The binder covers a mixed surface on its target: a greasy patch of β-strand, a cluster of acidic residues at one edge, a short basic stretch at the other, and a polar loop with exposed aromatic rings. The target is the IrrE N-terminal-like domain-containing protein from a Clostridiales bacterium, and the binder is a 68-residue minibinder. Structures and binding outcomes alike are computed here; no measurement stands behind any of them.

Target sequence: MTVLAEMYETAYLNDIVVDCVKLHKTASLSLMDDDGDCFIALDPYRLGSEQNEVLQIAHELGHCMTGSFYNRYSSLNCISQKEYRADKWAVHKLIPFSELQRAFSEGVVDRWELAERFAVTEAFMETALHVYRREGLLRD

Starting binder sequence: MRAQARPILERIFRAAGLPLYDDDVADLYEMLLMVVGKKAEKDPGFDKDNATDAQLDQSLRSILNGMR

Here is the predicted structure of the unmutated complex.
């Protein structure tokens, strides 16, 4: 099963509605309604690649799985905290720490090498390293 | 339902002092379809094809409060 298929299966198993639709302002959106049901809209044409789709659905799943939602009235600190929680979930899912440690033990240490190893962007790998440093699992 | 949703969104955004662009309406409508579809699955008494203005207003306010 591909990583992309695993992301959609995760949504299905958790009763998260995912729909591929045309979006006009962004490539993806997520929402939790008052009943606690979670919804993800994705525009695959705006995402441009399977890799970007994986990263974006993992991010939106992160919002759904952690309940990290905000609105236009939220402070910048609140938004940053909620985005971090969503990113942390996605990082733990796509780059488990034990697999990151294994890559290090095999001599894979540069950001571009790690990104290639985990099939993610360098930007996402940098996010992952930031997450694990903040959790105290990696040293600066 | 789209024609019904737009005036509701216009009222909500006007009360908040915020502009409402056509792209906002389009994307919010897609979210509304998903929310209403799920509601119809959970509640056999809910008629998604004949939702009242009050039902749509409630759903749209819920979306705006819970969307990131």
């Amino acid at each position: 099963m591909t990583v992309l298929a695993e992301m959609y299966e995760t949504a299905y198993l958790n009763d998260i509605v995912v729909d591929c639709v045309k979006l006009h302002k962004t490539a993806s959106l997520s929402l939790m309604d008052d009943d606690g049901d979670c919804f993800i809209a994705l525009d695959p044409y705006r995402l441009g690649s399977e890799q970007n789709e994986v990263l974006q659905i993992a991010h939106e799943l992160g919002h759904c799985m952690t309940g990290s939602f905000y609105n236009r009235y939220s402070s910048l600190n609140c938004i940053s905290q909620k985005e971090y929680r969503a990113d942390k979930w996605a990082v733990h899912k796509l780059i488990p720490f034990s697999e990151l440690q294994r890559a290090f033990s095999e001599g894979v240490v540069d950001r571009w090498e790690l990104a290639e190893r985990f099939a993610v962007t360098e930007a996402f790998m940098e996010t992952a390293l930031h997450v694990y440093r903040r959790e105290g699992l990696l040293r600066d | 339902m789209r024609a019904q949703a737009r005036p509701i969104l216009e009222r909500i955004f006007r009360a908040a002092g915020l502009p409402l662009y056509d792209d906002d309406v389009a994307d919010l409508y897609e979210m509304l379809l998903m929310v209403v579809g799920k509601k119809a699955e959970k509640d056999p008494g809910f008629d998604k094809d004949n939702a009242t203005d009050a039902q749509l207003d409630q759903s749209l306010r819920s979306i705006l409060n819970g969307m990131r």

On the target, the strands supply Val17, Val21, Leu29, Leu31, Phe39 and Ile40. Asp33, Asp34, Asp35 and Asp37 form the acidic edge, His24 and Lys25 lie in the basic stretch, and the loop runs from Ser68 to Ser74. The binder lays its second helix across the strands, with Met31, Met34 and Val35 on the greasy patch, Asp23, Asp24 and Asp27 near His24 and Lys25, and Lys38 and Lys42 by the acids. Its third helix and C-terminal tail reach Asp34, Leu29, Ser30 and the loop. Each mutant below is compared with the reference, the best design so far.

The M31R/V35Q mutant changes two residues in the middle of helix 2. In the reference, Met31 lies against the target's Leu29 and Leu31, and Val35 against its Phe39. The mutant is predicted to bind much more weakly, so the reference stays. Neither new side chain gets a reliable placement at the interface. A likely reason is polarity: a charged Arg and a polar Gln suit a greasy strand surface poorly.

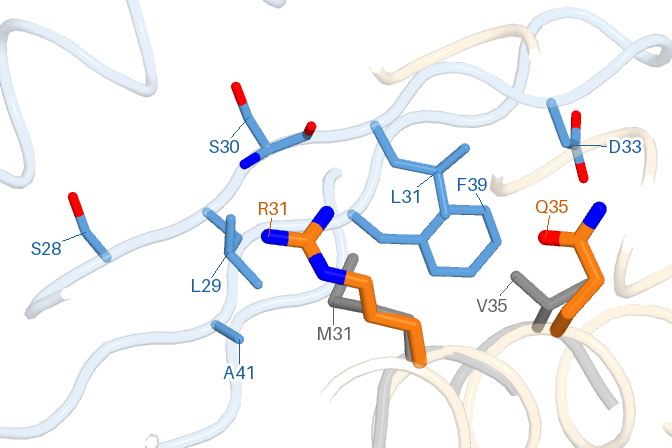
M31R/V35Q laid onto the earlier design's pose, with old side chains in gray, new ones in orange and target residues, including Leu29, Leu31 and Phe39, in blue. Dashes in these pictures mark polar contacts in a single prediction; the discussion ignores those that don't recur across predictions.

The M34I mutant alters helix 2 one turn further along. Met34 packs against the target's Val17, Asp19, Phe39 and Ile40. The mutant is expected to be a weaker binder, and the reference is kept. Ile34 still meets Asp19 and Phe39 and adds Ala41, but loses Val17 and Ile40. Nearby, the binder's Lys38 gives up its salt bridge with Asp15. Ile is shorter and stiffer than Met, which may leave this surface less well filled.

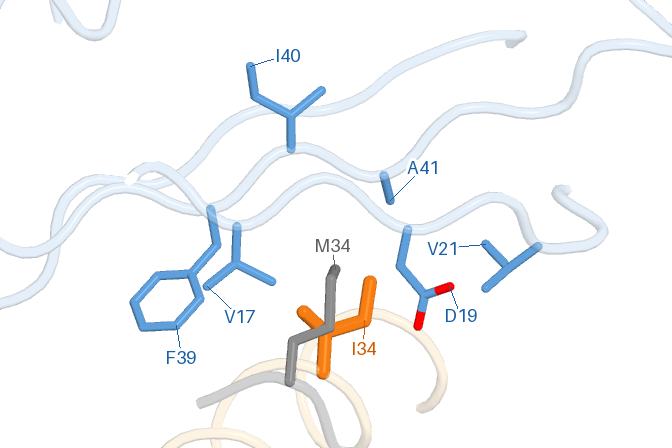
M34I, with the target's Val17, Asp19, Phe39, Ile40 and Ala41 among the residues drawn.

The L18Q/M67Q mutant changes the loop between helices 1 and 2 and the C-terminal tail. Leu18 has only a marginal contact with the target's Arg72, while Met67 packs on Leu29. This mutant is predicted to bind more tightly and becomes the new reference. Gln18 now packs on Arg72 and hydrogen-bonds to it. At position 67 the side-chain packing on Leu29 goes, and a backbone-to-backbone hydrogen bond with Tyr70 appears. Polar Gln probably suits the loop's Arg72 better than Leu does, though the two mutations are not separated.

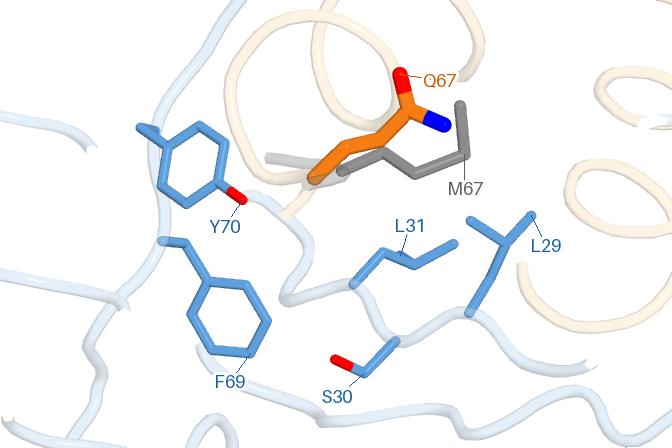
The M67Q mutation, with the target's Leu29, Ser30, Leu31, Phe69 and Tyr70.

The G66L mutant adds a side chain at the start of the tail, where Gly66 pairs backbone to backbone with the target's Met32. It is predicted to bind about as tightly as the reference, which remains in place. Leu66 keeps the backbone pairing and packs on Met32 and Phe69. Elsewhere, the binder's Lys39 gains a salt bridge with Asp34, while Ser62 loses its hydrogen bond to the same residue. The extra greasy contact may simply be offset by such small losses.

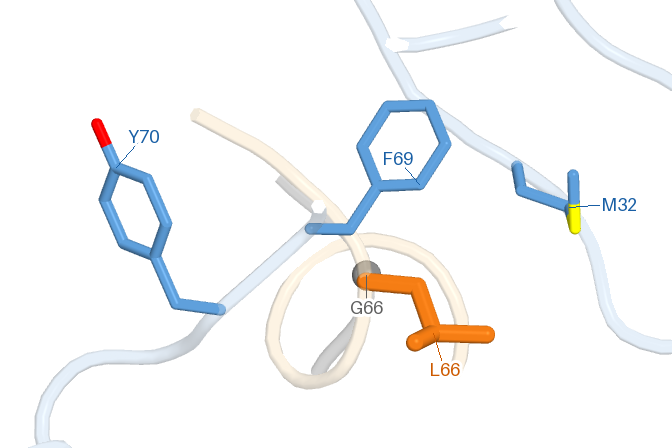
G66L, with the target's Met32, Phe69 and Tyr70.

The Q18W/S59I mutant returns to the loop at 18 and also changes helix 3. Gln18 packs on and hydrogen-bonds to the target's Arg72; Ser59 has no steady contact with the target. The mutant is expected to be a stronger binder, and it takes over as the reference. Trp18 covers both Arg72 and Tyr73, and the binder's Asp24 gains a salt bridge with Arg72. Ile59 still makes no steady contact. The broad aromatic ring plausibly helps by reaching Tyr73 as well, but a share for S59I cannot be excluded.

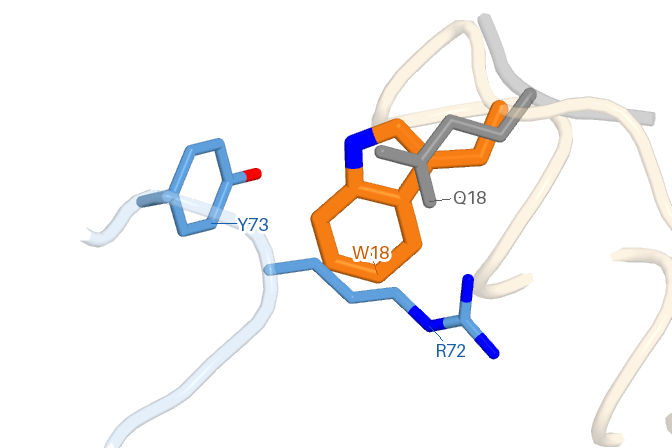
The Q18W mutation beside the target's Arg72 and Tyr73.

The R2Y/W18E mutant pairs a change in helix 1 with another at 18. Arg2 has no steady contact with the target, and Trp18 packs on Arg72 and Tyr73. Predicted binding is roughly unchanged, so the reference stays. Tyr2 also stays clear of the target. Glu18 packs on the same two residues, forms a salt bridge with Arg72 and hydrogen-bonds to Tyr73, while Asp24 loses its own salt bridge with Arg72. One charge pairing seems to stand in for the other.

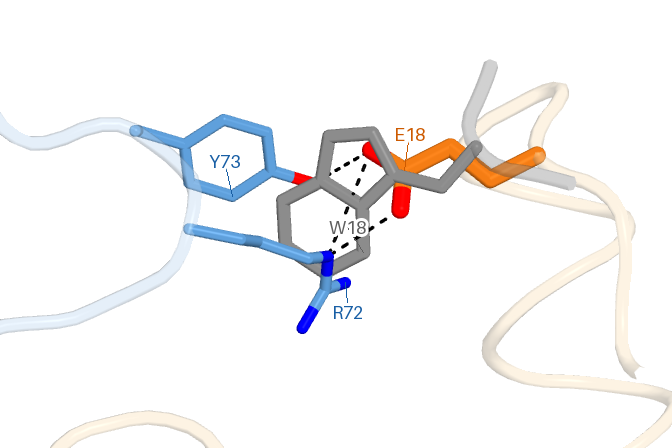
The W18E mutation beside the target's Arg72 and Tyr73.

The F13W/Q67M mutant changes helix 1 and the tail. Phe13 packs on the target's Arg72, and Gln67 holds its backbone pairing with Tyr70. The mutant is predicted to bind far more weakly; the reference does not change. Trp13 keeps only a faint contact with Arg72. Met67 grazes several residues, among them Leu29 and Tyr70, without firm packing, and the backbone pairing is gone. Losing that pairing may contribute, but the bulkier ring at 13 may matter too.

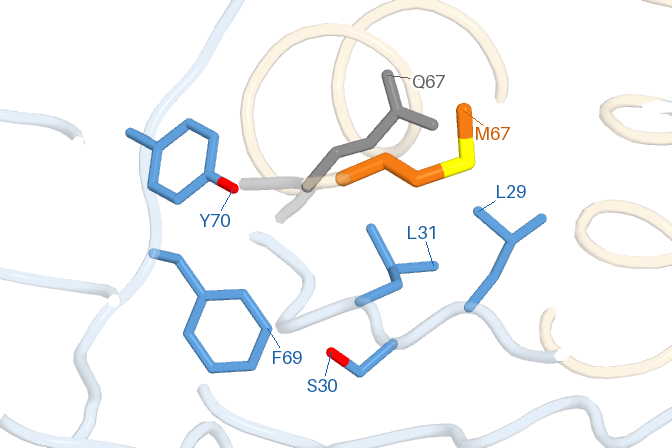
The Q67M mutation, with the target's Leu29, Ser30, Leu31, Phe69 and Tyr70.

The A26K/Q67L mutant changes helix 2 and the tail. Ala26 packs on the target's His24, and Gln67 again pairs through its backbone with Tyr70. The mutant is expected to be a weaker binder, leaving the reference as it is. Lys26 still packs on His24. Leu67 settles on Leu29 and Leu31 but loses the pairing with Tyr70, and Asp24 loses its salt bridge with Arg72. Greasy contact at 67 apparently does not make up for the lost polar contacts, although A26K may also weigh in.

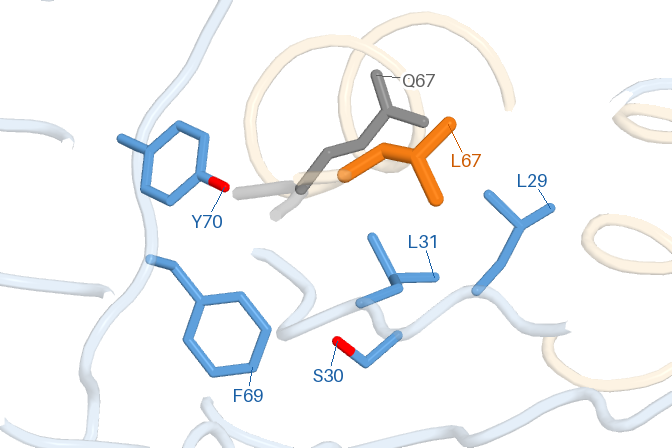
The Q67L mutation, with the target's Leu29, Ser30, Leu31, Phe69 and Tyr70.

The W18D/K42N mutant changes the loop at 18 and the far end of helix 2. Trp18 packs on the target's Arg72 and Tyr73; Lys42 forms a salt bridge with Asp37. The prediction is for binding about equal to the reference, which is retained. Asp18 packs on the same two residues and hydrogen-bonds to Tyr73, while Asn42 hardly meets Asp37. Asp24 again loses its salt bridge with Arg72. The polar contact at 18 may balance what is lost elsewhere.

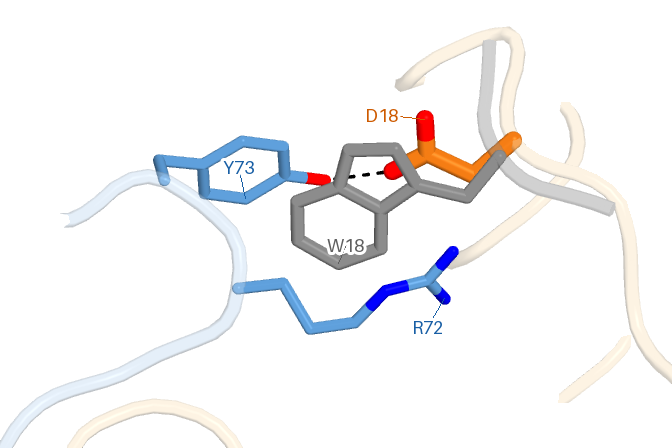
The W18D mutation beside the target's Arg72 and Tyr73.

The D23E/N65Y mutant changes the start of helix 2 and the end of helix 3. Asp23 packs on the target's His24 and Lys25, and Asn65 lightly meets Tyr70 and Asn71. The mutant is predicted to bind more weakly, and the reference stands. Glu23 packs on the same pair, and Tyr65 retains only a light contact with Asn71. Hydrogen bonds from Ser62 to Asp34 and from Arg68 to Ser28 disappear. The contacts do not show which mutation is responsible.

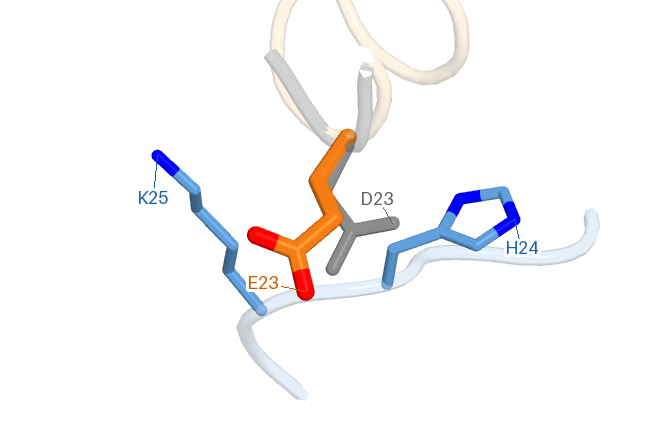
The D23E mutation beside the target's His24 and Lys25.

The E30D/K42L mutant changes two points on helix 2. Glu30 packs on the target's Val21, and Lys42 forms a salt bridge with Asp37. The mutant is expected to be a much weaker binder, so the reference is unchanged. Neither Asp30 nor Leu42 has a trustworthy placement. Leu carries no charge or polar group to offer the acidic edge, which may be part of the cause; the effect of shortening Glu30 cannot be told apart from it.

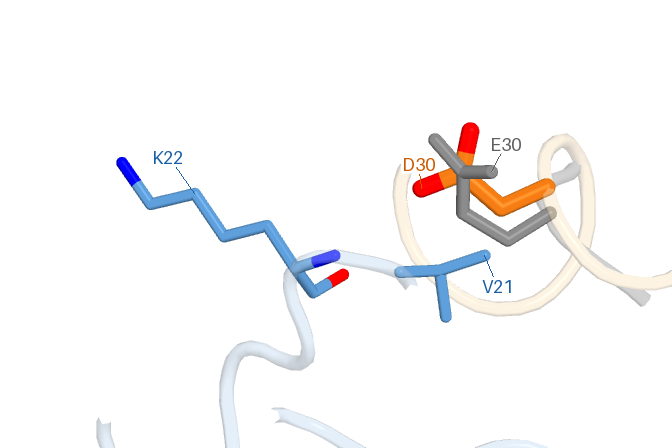
The E30D mutation near the target's Val21 and Lys22.

The R68G mutant removes the side chain of the binder's last residue. Arg68 packs on the target's Ser30, Glu60, His63, Phe69 and Tyr70, forms a salt bridge with Glu60, hydrogen-bonds to Ser28 and pairs through its backbone with Ser30. The mutant is predicted to bind more tightly and becomes the reference. Gly68 keeps the backbone pairing with Ser30 and adds a backbone hydrogen bond to Arg72. Phe13 now packs on Tyr73, Trp18 on Asn71, and Asp24 hydrogen-bonds to Tyr73. The lost Arg contacts would suggest the opposite result; perhaps the small Gly lets the tail and loop fit together better.

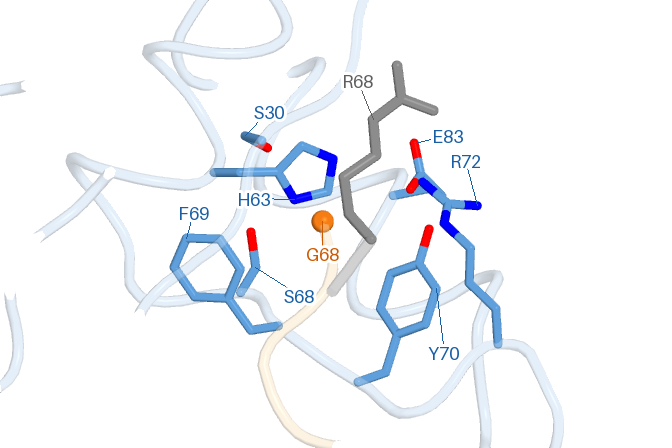
R68G at the binder's C-terminus, with target residues including Ser30, His63, Phe69, Tyr70 and Arg72.

The D24N mutant swaps an acid for its amide near the start of helix 2. Asp24 forms a salt bridge with the target's Lys25, and packs on and hydrogen-bonds to Tyr73. The mutant is predicted to bind much more weakly; the reference holds. Asn24 keeps only a slight contact with Lys25, and Phe13 no longer packs on Tyr73. The two side chains are nearly the same size, so the missing negative charge is the likeliest reason.

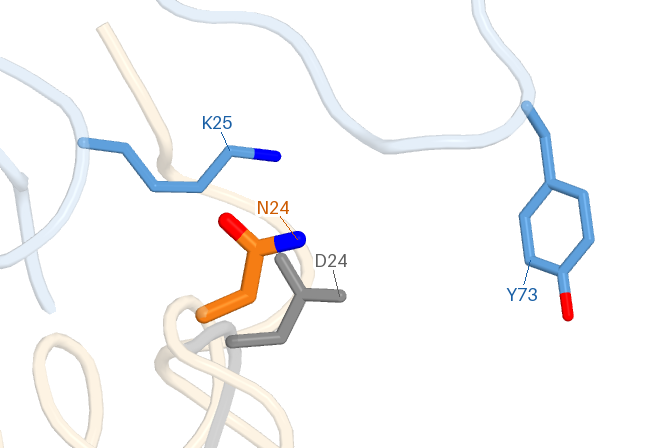
D24N beside the target's Lys25 and Tyr73.

The D23T/L64V mutant changes helix 2 and helix 3. Asp23 packs on the target's His24 and Lys25. Leu64 packs on Tyr73, and its backbone hydrogen-bonds to Asn71. The mutant is expected to bind far more weakly, and the reference is kept. Thr23 packs on the same two residues, but Val64 has only a faint contact with Asn71. Asp24 also loses its hydrogen bond to Tyr73. Val's smaller size may explain the lost packing, while the loss of charge at 23 could also count.

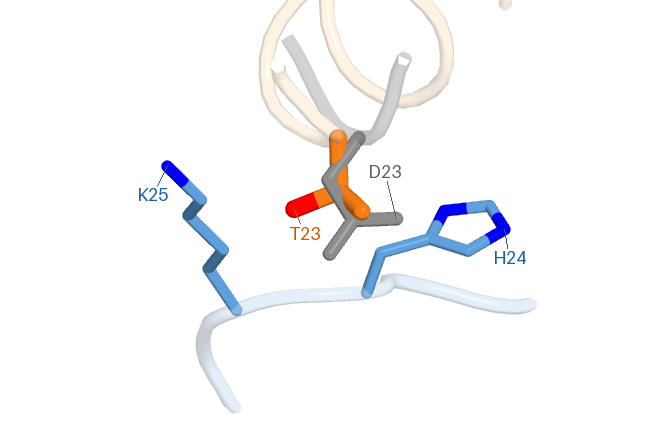
The D23T mutation beside the target's His24 and Lys25.

The K38G/K42E mutant alters the end of helix 2 that faces the acids. Lys38 forms a salt bridge with the target's Asp15 and packs on Asp37 and Phe39; Lys42 forms salt bridges with Asp35 and Asp37. The mutant is predicted to be a much weaker binder, and the reference remains. Gly38 makes no steady contact, and Glu42 sits close to Asp35 and Asp37. Two positive charges are gone and a negative one faces others of its kind, so repulsion is a plausible cause.

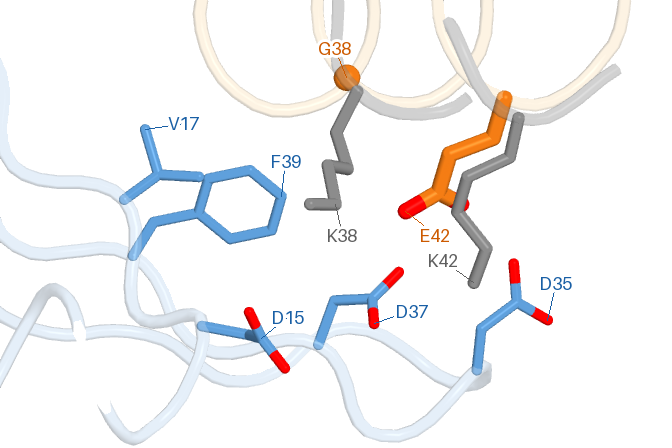
K38G/K42E, with the target's Asp15, Val17, Asp35, Asp37 and Phe39.

The L28T/L64Y mutant changes helix 2 and helix 3. Leu28 brushes the target's Tyr73; Leu64 packs on Tyr73 and hydrogen-bonds through its backbone to Asn71. The mutant is expected to be a far weaker binder, with no change of reference. The binder shifts on the target. Thr28 only grazes Leu29, Tyr64 lightly meets Asn71 and Arg72, and the contacts of Phe13 and Asp24 with Tyr73 are lost. Tyr may be too bulky for the space Leu64 fills, but L28T is not ruled out.

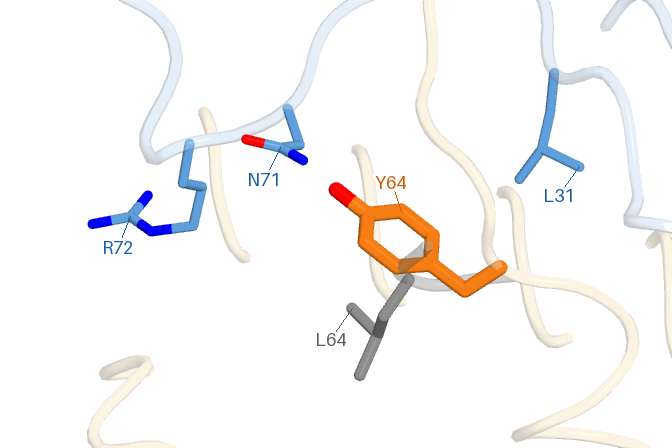
The L64Y mutation, with the old binder laid onto the new pose and the target's Leu31, Asn71 and Arg72 drawn.

The L64I mutant tests the same helix 3 position alone, where Leu64 packs on the target's Tyr73 and its backbone hydrogen-bonds to Asn71. It is predicted to bind about as well as the reference, which stays. Ile64 keeps the packing on Tyr73 but not the backbone bond. Leu28 now packs on Tyr73 and Gln67 hydrogen-bonds to Arg72, while Asp24 loses its bond to Tyr73. Ile is as greasy as Leu and similar in size, which probably preserves the fit.

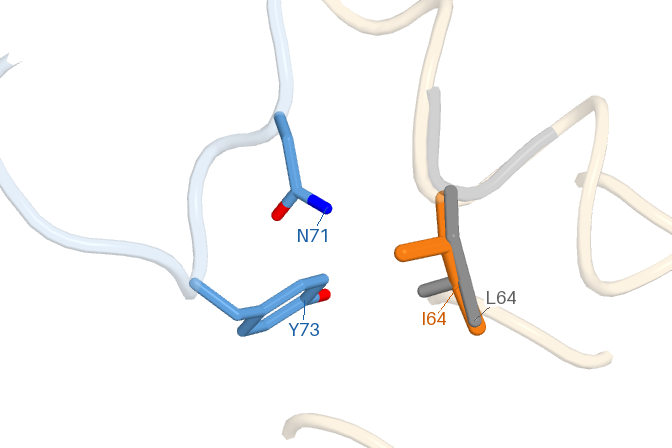
L64I beside the target's Asn71 and Tyr73.

The E30Y mutant places an aromatic residue in the middle of helix 2, where Glu30 packs on the target's Val21. Predicted binding stays level with the reference, and no replacement is made. Tyr30 packs on Val21 and Asp19 and hydrogen-bonds to Asp19; Met34 loses its packing on Asp19. The ring's added reach may be offset by that loss.

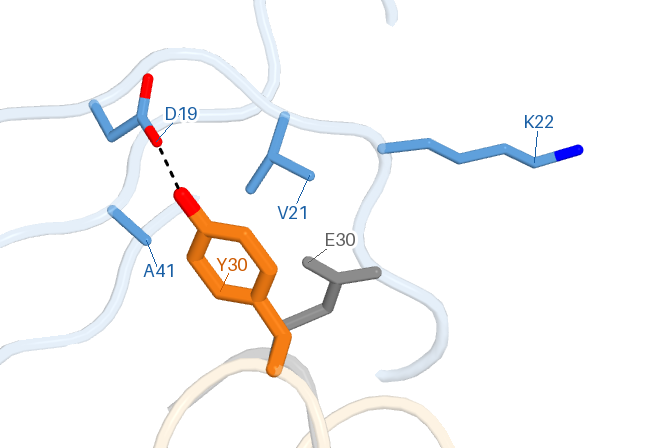
E30Y, with the target's Asp19, Val21, Lys22 and Ala41.

The D27S/M34W mutant changes two more helix 2 residues. Asp27 packs on the target's Leu23 and His24 and hydrogen-bonds to His24 and Lys25. Met34 packs on Asp19, Phe39 and Ala41. The mutant is predicted to bind more weakly, so the reference is carried through. The binder shifts: Ser27 makes no steady contact, and Asp23 loses its packing on His24 and Lys25. Trp34 gains contacts with Val21 and Ile40 and a hydrogen bond to Asp19. Shorter, uncharged Ser probably costs the basic stretch its partner, but Trp's bulk may also drive the shift.

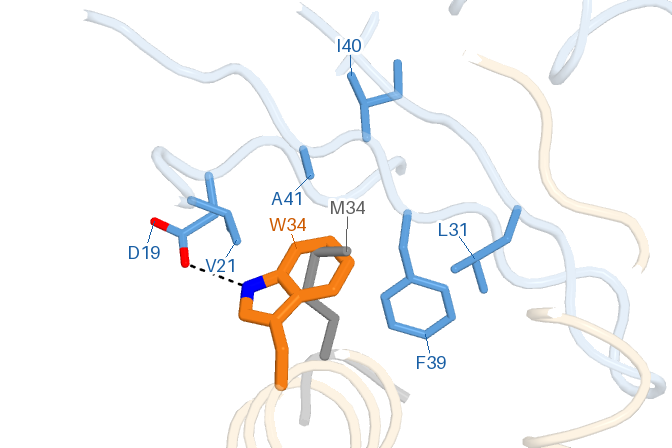
The M34W mutation, with the target's Asp19, Val21, Leu31, Phe39, Ile40 and Ala41.

The overall best is the R68G mutant, which carries L18W, M67Q, S59I and R68G relative to the start. It is predicted to bind much more tightly than the starting design.

Final binder sequence: MRAQARPILERIFRAAGWPLYDDDVADLYEMLLMVVGKKAEKDPGFDKDNATDAQLDQILRSILNGQG

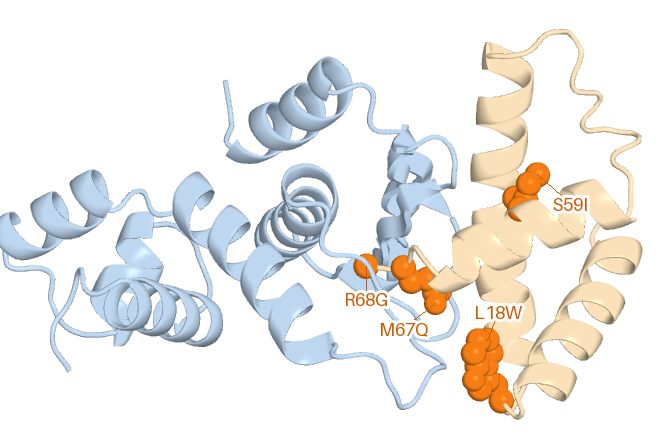
The whole final complex, with the target in pale blue, the binder in pale orange and the side chains that differ from the start as orange spheres.

The predictions favor a binder whose second helix matches the target's surface zone by zone. Over the strands, they favor greasy side chains at 31 and 35, though those were only changed together, and Met rather than Ile at 34. Trp at 34 remains unsettled because it came with D27S. At 30, Glu and Tyr look equivalent, while Asp is doubtful.

Near Lys25 and Tyr73, an acid at 24 matters most clearly, since removing its charge alone costs much predicted binding. Asp at 23 and 27 is the safer choice, but their replacements always came with another mutation. At the acidic edge, Lys at 38 and 42 suits the target's Asp residues. Glu or Leu at 42 is best avoided, with the caution that each had a companion; Asn at 42 appears tolerable alongside W18D.

Facing the loop, position 18 wants a side chain that reaches both Arg72 and Tyr73, and Trp, Glu and Asp all seem to serve. Position 64 wants Leu or Ile against Tyr73; Val and Tyr look poor, though neither was tried alone. In the tail, Gln at 67 is favored over Met or Leu, again with paired mutations, and its visible contact is through the backbone. Position 66 accepts Gly or Leu. At 68, Gly is predicted to do better than Arg, a reminder that a side chain with many contacts is not always worth keeping.